# Tuning a minibinder against a Conexibacter deaminase

The surface this binder covers is made almost entirely of loops, where acidic, basic and aromatic side chains lie close together. It belongs to 2-iminobutanoate/2-iminopropanoate deaminase from Conexibacter, and the sequence used may be a single domain of that protein.

Target sequence: MKRQVRTDKTPAPSGSYSQAIVSGGVVYTAGQGPFRPGSDEPVGEDVAAQTRQTLENLAAVLEAAGSSMEAVVKTTVFLHDLGEFAEFDAVYAEYFPDPKPARSTIGCDLGFFKVEIEAVAAVTS

Starting binder, a helical protein of 85 residues: SELTPEEQEVRELLRAGPPRDAMRLLRESGLPRESQVRVVRAYMRGLKMGEKIVLAAELSFEDREEFYELMYAAIALAAAERAAQ

The two are predicted to dock like this:
């Protein structure tokens, strides 16, 4: 049985999806982007600022799901420009305690924003 | 801030045309850069997220790069205006 996660602390879905689903003690988040609730303009002009906002959103949706960044086991990272990998990774490293989650990092066309991150995590509460 | 009548006319032109033409139409408008920045901001804010996705997919790589630069200039200008108030 799956449970929908809803929170006002991250952007509402802009399509036919949930912010996260909990099933079998596992949280599956939607991809988080660098946006504040109620706005679809990216926060920040560079990948570092956009990564921070994206990871703040990820942390908020995980909290709403009864989880946390330390309970994340896998991330998938979508970068608009792989040439910005090091700048992205420096910020990313600040948000995950050791041991860091397994990760895939993929270059793909995100349009007008620089980073999107989804996560799989254990429910801890 | 509000668009001038000339800027508003160009914004309406962009909105009426296919997304793939938006940057070309803006370039051809003859507007100075600061007006182009304001027009891009107003145009983008009038699009729903699905429409922004279509715009990104239909613009050429070069046109999208230029649109990005104008959009980020608009964000920076808005932040500077708020700090000055």
């Amino acid at each position: 049985m799956k449970r929908q996660v809803r929170t006002d602390k991250t952007p509402a879905p802009s399509g036919s999806y949930s912010q996260a689903i909990v099933s079998g003690g596992v949280v599956y988040t939607a991809g988080q982007g660098p946006f504040r609730p109620g706005s679809d303009e990216p926060v920040g002009e560079d990948v570092a600022a956009q990564t921070r906002q994206t990871l703040e959103n990820l942390a908020a949706v995980l909290e709403a799901a009864g989880s946390s960044m330390e309970a994340v086991v896998k991330t998938t990272v979508f970068l608009h420009d792989l040439g910005e990998f090091a700048e992205f990774d420096a910020v990313y490293a600040e948000y995950f305690p050791d041991p860091k989650p397994a990760r895939s990092t993929i270059g793909c066309d995100l349009g007008f924003f620089k980073v999107e991150i989804e996560a799989v995590a254990a429910v801890t509460s | 801030s509000e668009l001038t009548p000339e800027e508003q006319e160009v914004r309406e032109l962009l909105r009426a045309g296919p997304p793939r033409d938006a940057m070309r139409l803006l370039r051809e408008s003859g507007l100075p850069r600061e007006s182009q920045v304001r027009v891009v901001r107003a145009y983008m804010r009038g699009l729903k997220m699905g429409e922004k996705i279509v715009l990104a997919a239909e613009l050429s790589f070069e046109d999208r790069e230029e649109f990005y630069e104008l959009m980020y200039a608009a964000i920076a200008l808005a932040a500077a205006e708020r700090a000055a108030q």

All structures and outcomes here are computed, and none has been checked by experiment. Each mutant carries one change and is compared with the parent sequence, meaning the best design up to that point. The starting binder cannot be placed on the target with confidence.

## Binder helices 3, 4 and 5

Q: Should I expect R45->H to leave predicted binding to the target intact, or alter it?

A: Alter it, for the worse. Histidine gives this position in binder helix 3 a shorter, mostly uncharged side chain. Neither version has a reliable placement on the target, so contacts cannot explain the loss. The parent sequence stays.

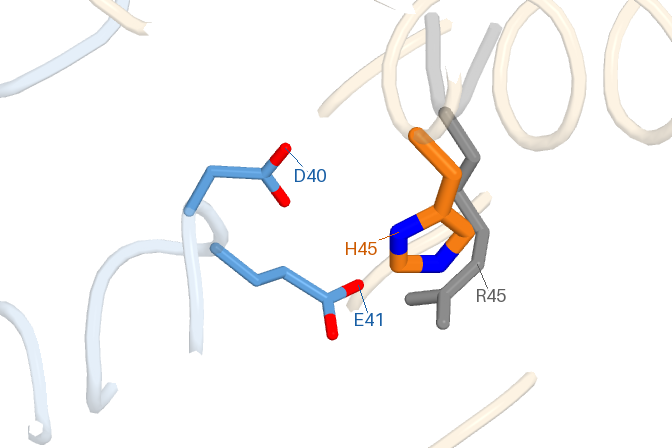
R45->H near target D40 and E41, with the old side chain in gray, the new one in orange and target residues in blue. Throughout, dashed lines are the polar contacts of just the one model drawn; a bond that most other predictions lack is treated as absent in the text.

Q: Does Y68->P strengthen the binder's predicted hold on the target?

A: No, predicted binding gets weaker, and Y68 is kept. The placement is uncertain before and after. Proline lacks a backbone NH for helical hydrogen bonding and removes an aromatic ring, so it may both disturb helix 5 and take away useful surface.

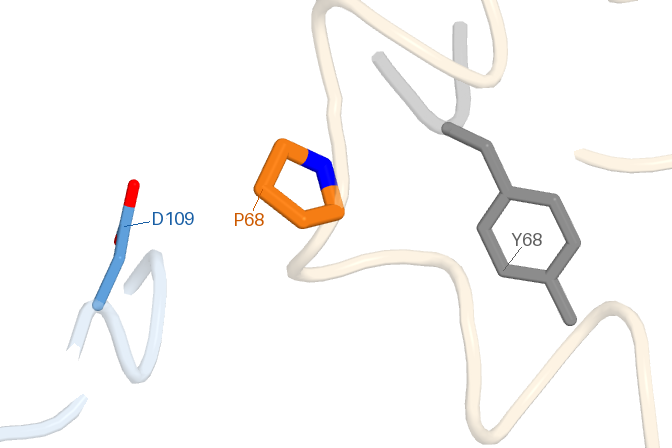
Y68->P near target D109, with the old binder overlaid on the new pose.

Q: Judge the R64->N variant: does predicted binding to the target drop?

A: Yes, it drops, and the change is discarded. A long, positive side chain in helix 5 becomes a short, neutral amide. With the docking still unresolved, no particular contact can be blamed.

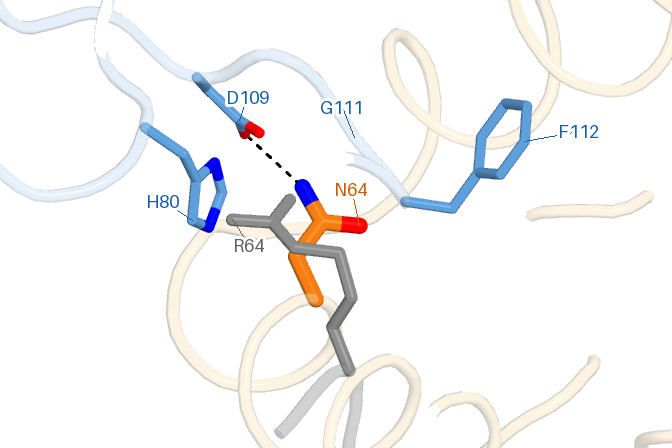
R64->N with target H80, D109, G111 and F112.

Q: Should I expect R45->F to preserve modelled binding, or shift it?

A: Shift it, for the worse, so R45 remains. Phenylalanine offers a nonpolar ring, but the binder still finds no dependable position. Like histidine, it gives up arginine's positive charge, which could matter near an acidic surface.

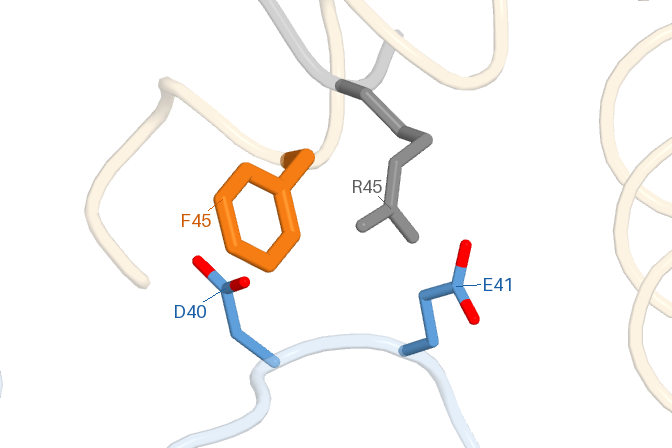
R45->F with target D40 and E41.

Q: Does A56->K tighten the binder's computed grip?

A: No, computed binding weakens, and the parent sequence keeps A56. Lysine puts a flexible, charged chain in place of a methyl group in helix 4. Both complexes are too uncertain to show why it fares worse.

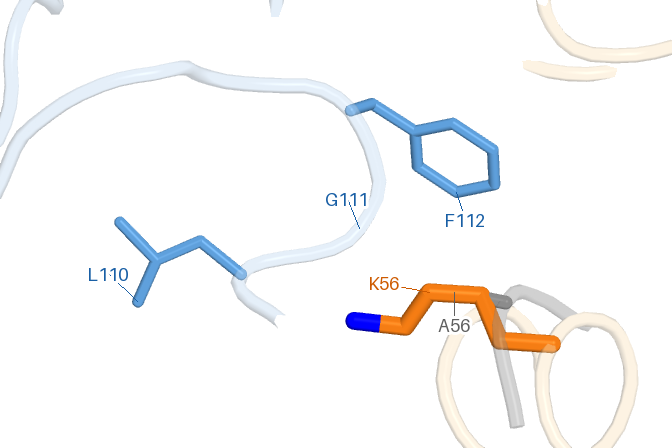
A56->K with target L110, G111 and F112.

Q: Judge the R64->L variant: is binding expected to drop?

A: Yes, it is expected to fall, and R64 stays. Leucine suits a helix well, but the binder remains without a trustworthy placement. A polar and a nonpolar replacement have now both lost ground, hinting that arginine's charge or reach is useful.

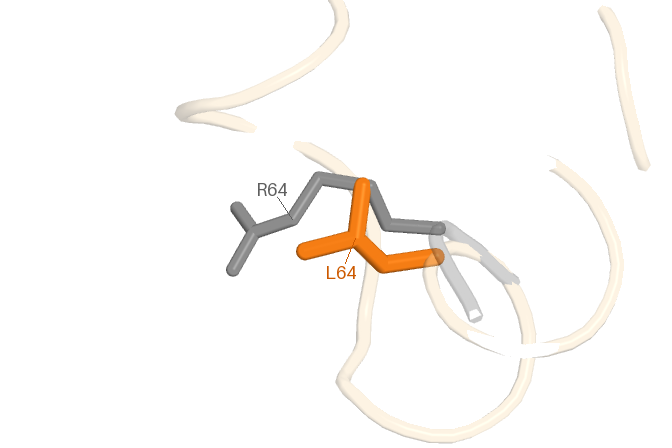
R64->L with the old binder overlaid on the new pose and no target residue near enough to draw.

## Helix 5 and the target's loops

Q: Should I expect M71->F to leave predicted binding as it is, or move it?

A: Move it, for the better. With methionine at this helix 5 position the docking is unresolved. With phenylalanine the binder settles into place, and the new ring rests against target P42 and F112.

Those residues belong to separate loops, and both offer nonpolar rings. A rigid aromatic side chain plausibly bridges them better than flexible methionine does. M71->F joins the parent sequence.

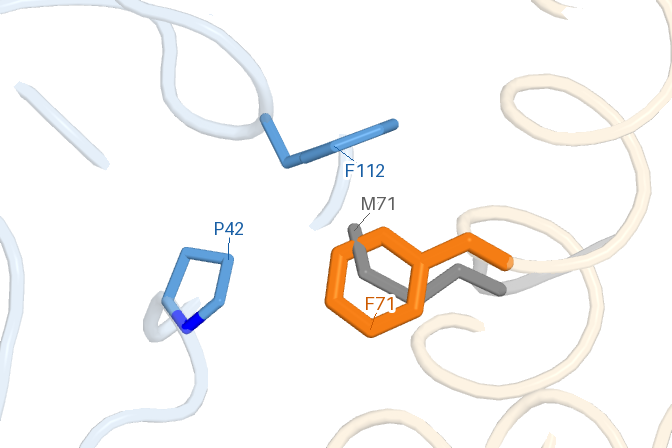
M71->F with target P42 and F112.

Q: Does Y72->R strengthen predicted binding?

A: No, predicted binding gets much weaker. Binder Y72, next to F71 in helix 5, lies against target E45, F112 and K114. It also hydrogen-bonds to target Q50 and to the backbone of F112. With arginine, the binder loses its defined position.

Arginine can donate hydrogen bonds, but it probably cannot reproduce the fit of a flat ring with a hydroxyl at its tip. Its charge may also sit poorly beside target K114. Y72 is retained.

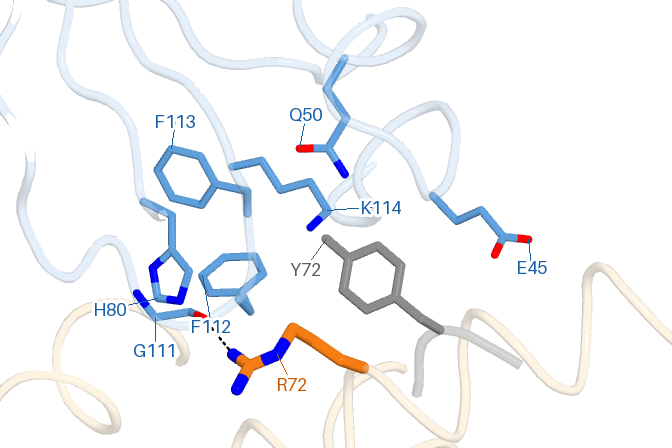
Y72->R among target E45, Q50, H80 and G111 through K114.

## Target D109 and the E41 to E45 stretch

Q: Judge the A56->H variant: does modelled binding drop?

A: No, it climbs, and the change is carried forward. Binder A56 touches target F112, whereas histidine reaches D109 and G111 and forms a hydrogen bond with D109.

Other contacts shift too. Binder M49 and K52 now meet target F112, and binder Y68 meets G111. Binder L55 and F67 leave F112, and binder R64 loses its salt bridge to D109. The gain may therefore reflect both the new hydrogen bond and this reseating. A compact polar ring may suit the spot better than lysine does, although lysine was tried before F71 was present.

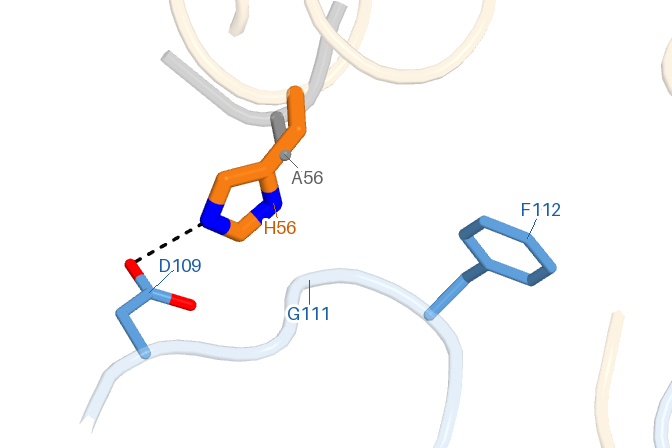
A56->H with target D109, G111 and F112.

Q: Should I expect R45->Y to leave computed binding intact, or alter it?

A: Alter it, much for the worse. Binder R45 only grazes target E41, yet with tyrosine the complex becomes uncertain. So light a contact does not explain so large a loss.

Histidine, phenylalanine and tyrosine all fare worse here. Arginine may supply a longer-range attraction to the acidic loop, or rings may fit this part of helix 3 poorly. R45 stays.

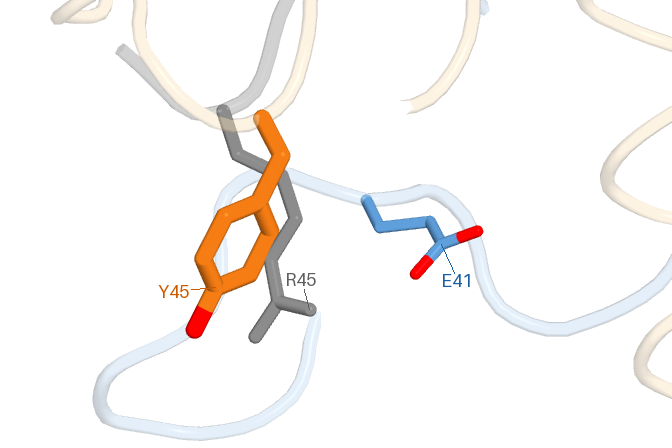
R45->Y with target E41.

Q: Does I75->N improve the binder's predicted hold?

A: No, predicted binding weakens sharply. Binder I75, one helical turn from F71, nestles against target E41, G44 and E45. The asparagine mutant cannot be docked reliably.

Charged neighbours do not necessarily call for a polar partner. Isoleucine probably covers the loop's backbone and the carbon portions of its glutamates, a job that asparagine would do poorly. The parent sequence keeps I75.

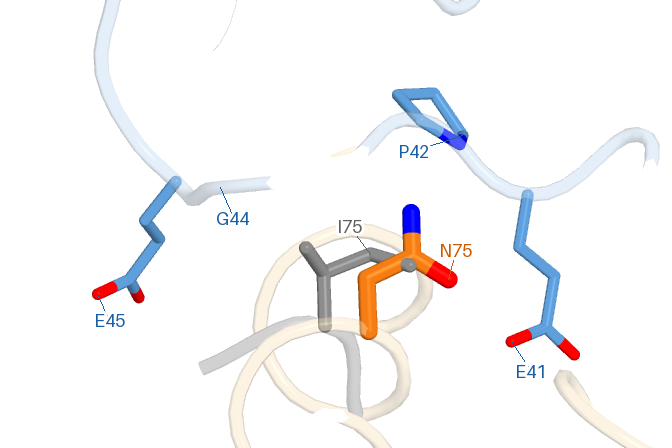
I75->N with target E41, P42, G44 and E45.

Q: Judge the A79->G variant: does predicted binding fall?

A: Yes, it falls, so A79 is kept. This alanine, further along helix 5, brushes target E45, while glycine makes no consistent contact. Losing the methyl group may matter directly, and glycine's flexibility may also loosen the helix.

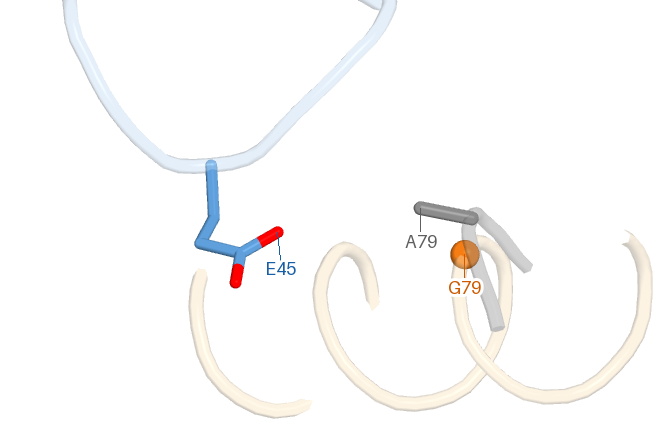
A79->G with target E45.

## The target loop from D109 to F113

Q: Should I expect I53->F to preserve modelled binding, or shift it?

A: Shift it, much for the better. Binder I53 in helix 4 has no lasting contact with the target, but phenylalanine reaches both target F112 and F113. Binder Y68 gives up its contact with target G111.

The longer, flatter side chain probably completes an aromatic cluster and buries nonpolar surface that isoleucine cannot reach. I53->F enters the parent sequence alongside M71->F and A56->H.

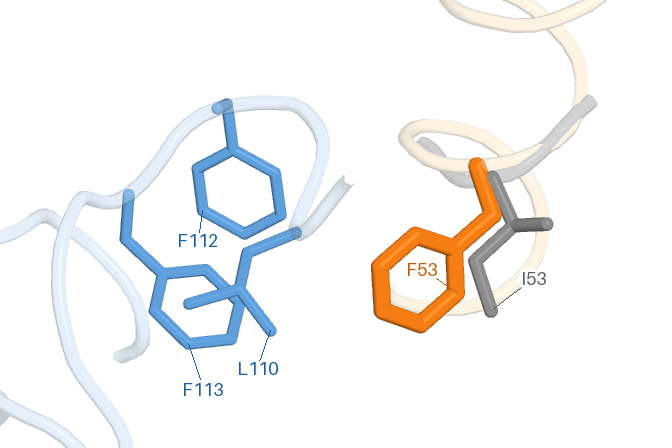
I53->F with target L110, F112 and F113.

Q: Does K52->L strengthen the computed hold on the target?

A: No, computed binding becomes far weaker. Binder K52 in helix 4 lies along target D40 and F112 and forms a salt bridge with D40. Leucine keeps only the F112 contact.

Elsewhere, binder M49 gains a backbone hydrogen bond with target D40, binder Y68 regains G111 and binder I75 picks up P42, while binder A76 leaves target E45. The additions do not make up the loss. Lysine seems suited to a double role, with its carbon chain beside the aromatic ring and its charged tip at the acid. K52 remains.

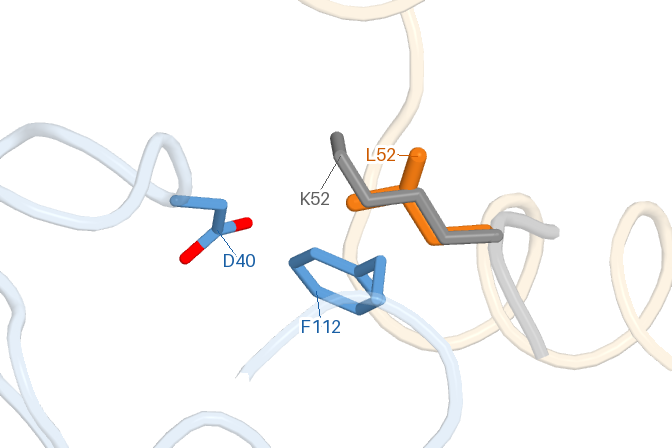
K52->L with target D40 and F112.

Q: Judge the R64->E variant: does predicted binding drop?

A: Yes, it drops steeply, and the change is rejected. In this parent sequence binder R64 makes only glancing contact with target D109. With glutamate, the placement is no longer dependable.

Repulsion between the two acids is a plausible contributor. Neutral asparagine and leucine also fare worse at this position, in the starting binder, so the positive charge itself may help even without a firm salt bridge.

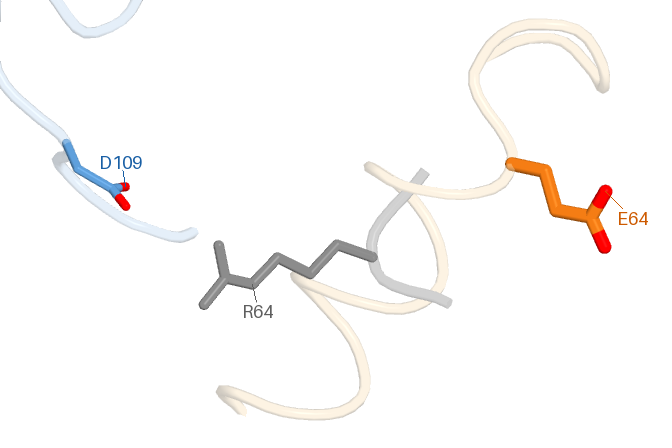
R64->E near target D109, with the mutant overlaid on the pose of the parent sequence.

Q: Should I expect Y68->R to leave predicted binding intact, or alter it?

A: Alter it, greatly for the worse. Binder Y68 rests on target F112. Arginine instead touches target H80 and hydrogen-bonds to it and to the backbone of G111.

Binder L55, H56 and F67 move onto target F112 as M49 and K52 leave it, and binder A76 loses target E45. The new hydrogen bonds apparently fail to compensate for the missing ring and the rearranged interface. Proline also removes this ring and also fares worse. Y68 stays.

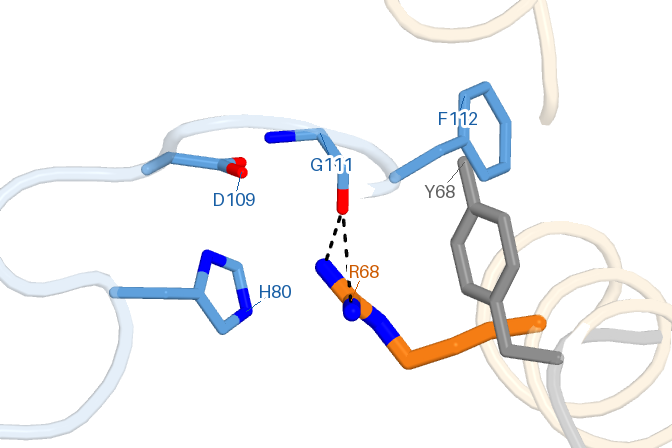
Y68->R with target H80, D109, G111 and F112.

## The complete interface

The best design overall combines M71->F, A56->H and I53->F. Its predicted binding is far better than that of the starting binder, and its interface is modelled with confidence.

Final binder: SELTPEEQEVRELLRAGPPRDAMRLLRESGLPRESQVRVVRAYMRGLKMGEKFVLHAELSFEDREEFYELFYAAIALAAAERAAQ

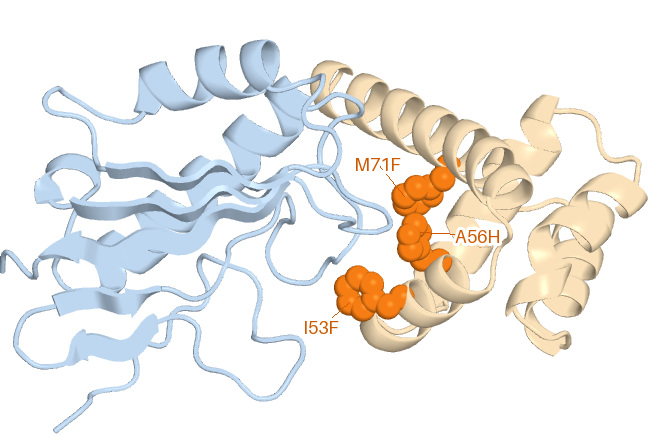
The whole final complex, with the target in pale blue, the binder in pale orange and the side chains that differ from the start as orange spheres.

The predictions favor a nonpolar cradle around target F112, built from binder M44, M49, F53, Y68 and F71. Aromatic rings do best among the residues tried at binder positions 53, 68 and 71, with F53 extending to target F113 and F71 to P42. Position 72 favors tyrosine, which combines ring contact with hydrogen bonds to target Q50 and the F112 backbone. Nonpolar I75 and small A76 on the binder cover the stretch from target E41 to E45.

Around this core, the predictions favor partners for the target's acids: binder K52 for D40, H56 for D109 and R41 for E41, though the last pairing is not tested by any change. They also favor keeping binder R45 and R64 despite their light contacts. Binder R82 lies near the like charge of target R36, a possible weakness that remains untested.

The changes to avoid, by these predictions, are arginine in place of the binder's tyrosines at 68 and 72, asparagine at 75, loss of positive charge at 45, 52 or 64, and proline at 68 or glycine at 79 in helix 5.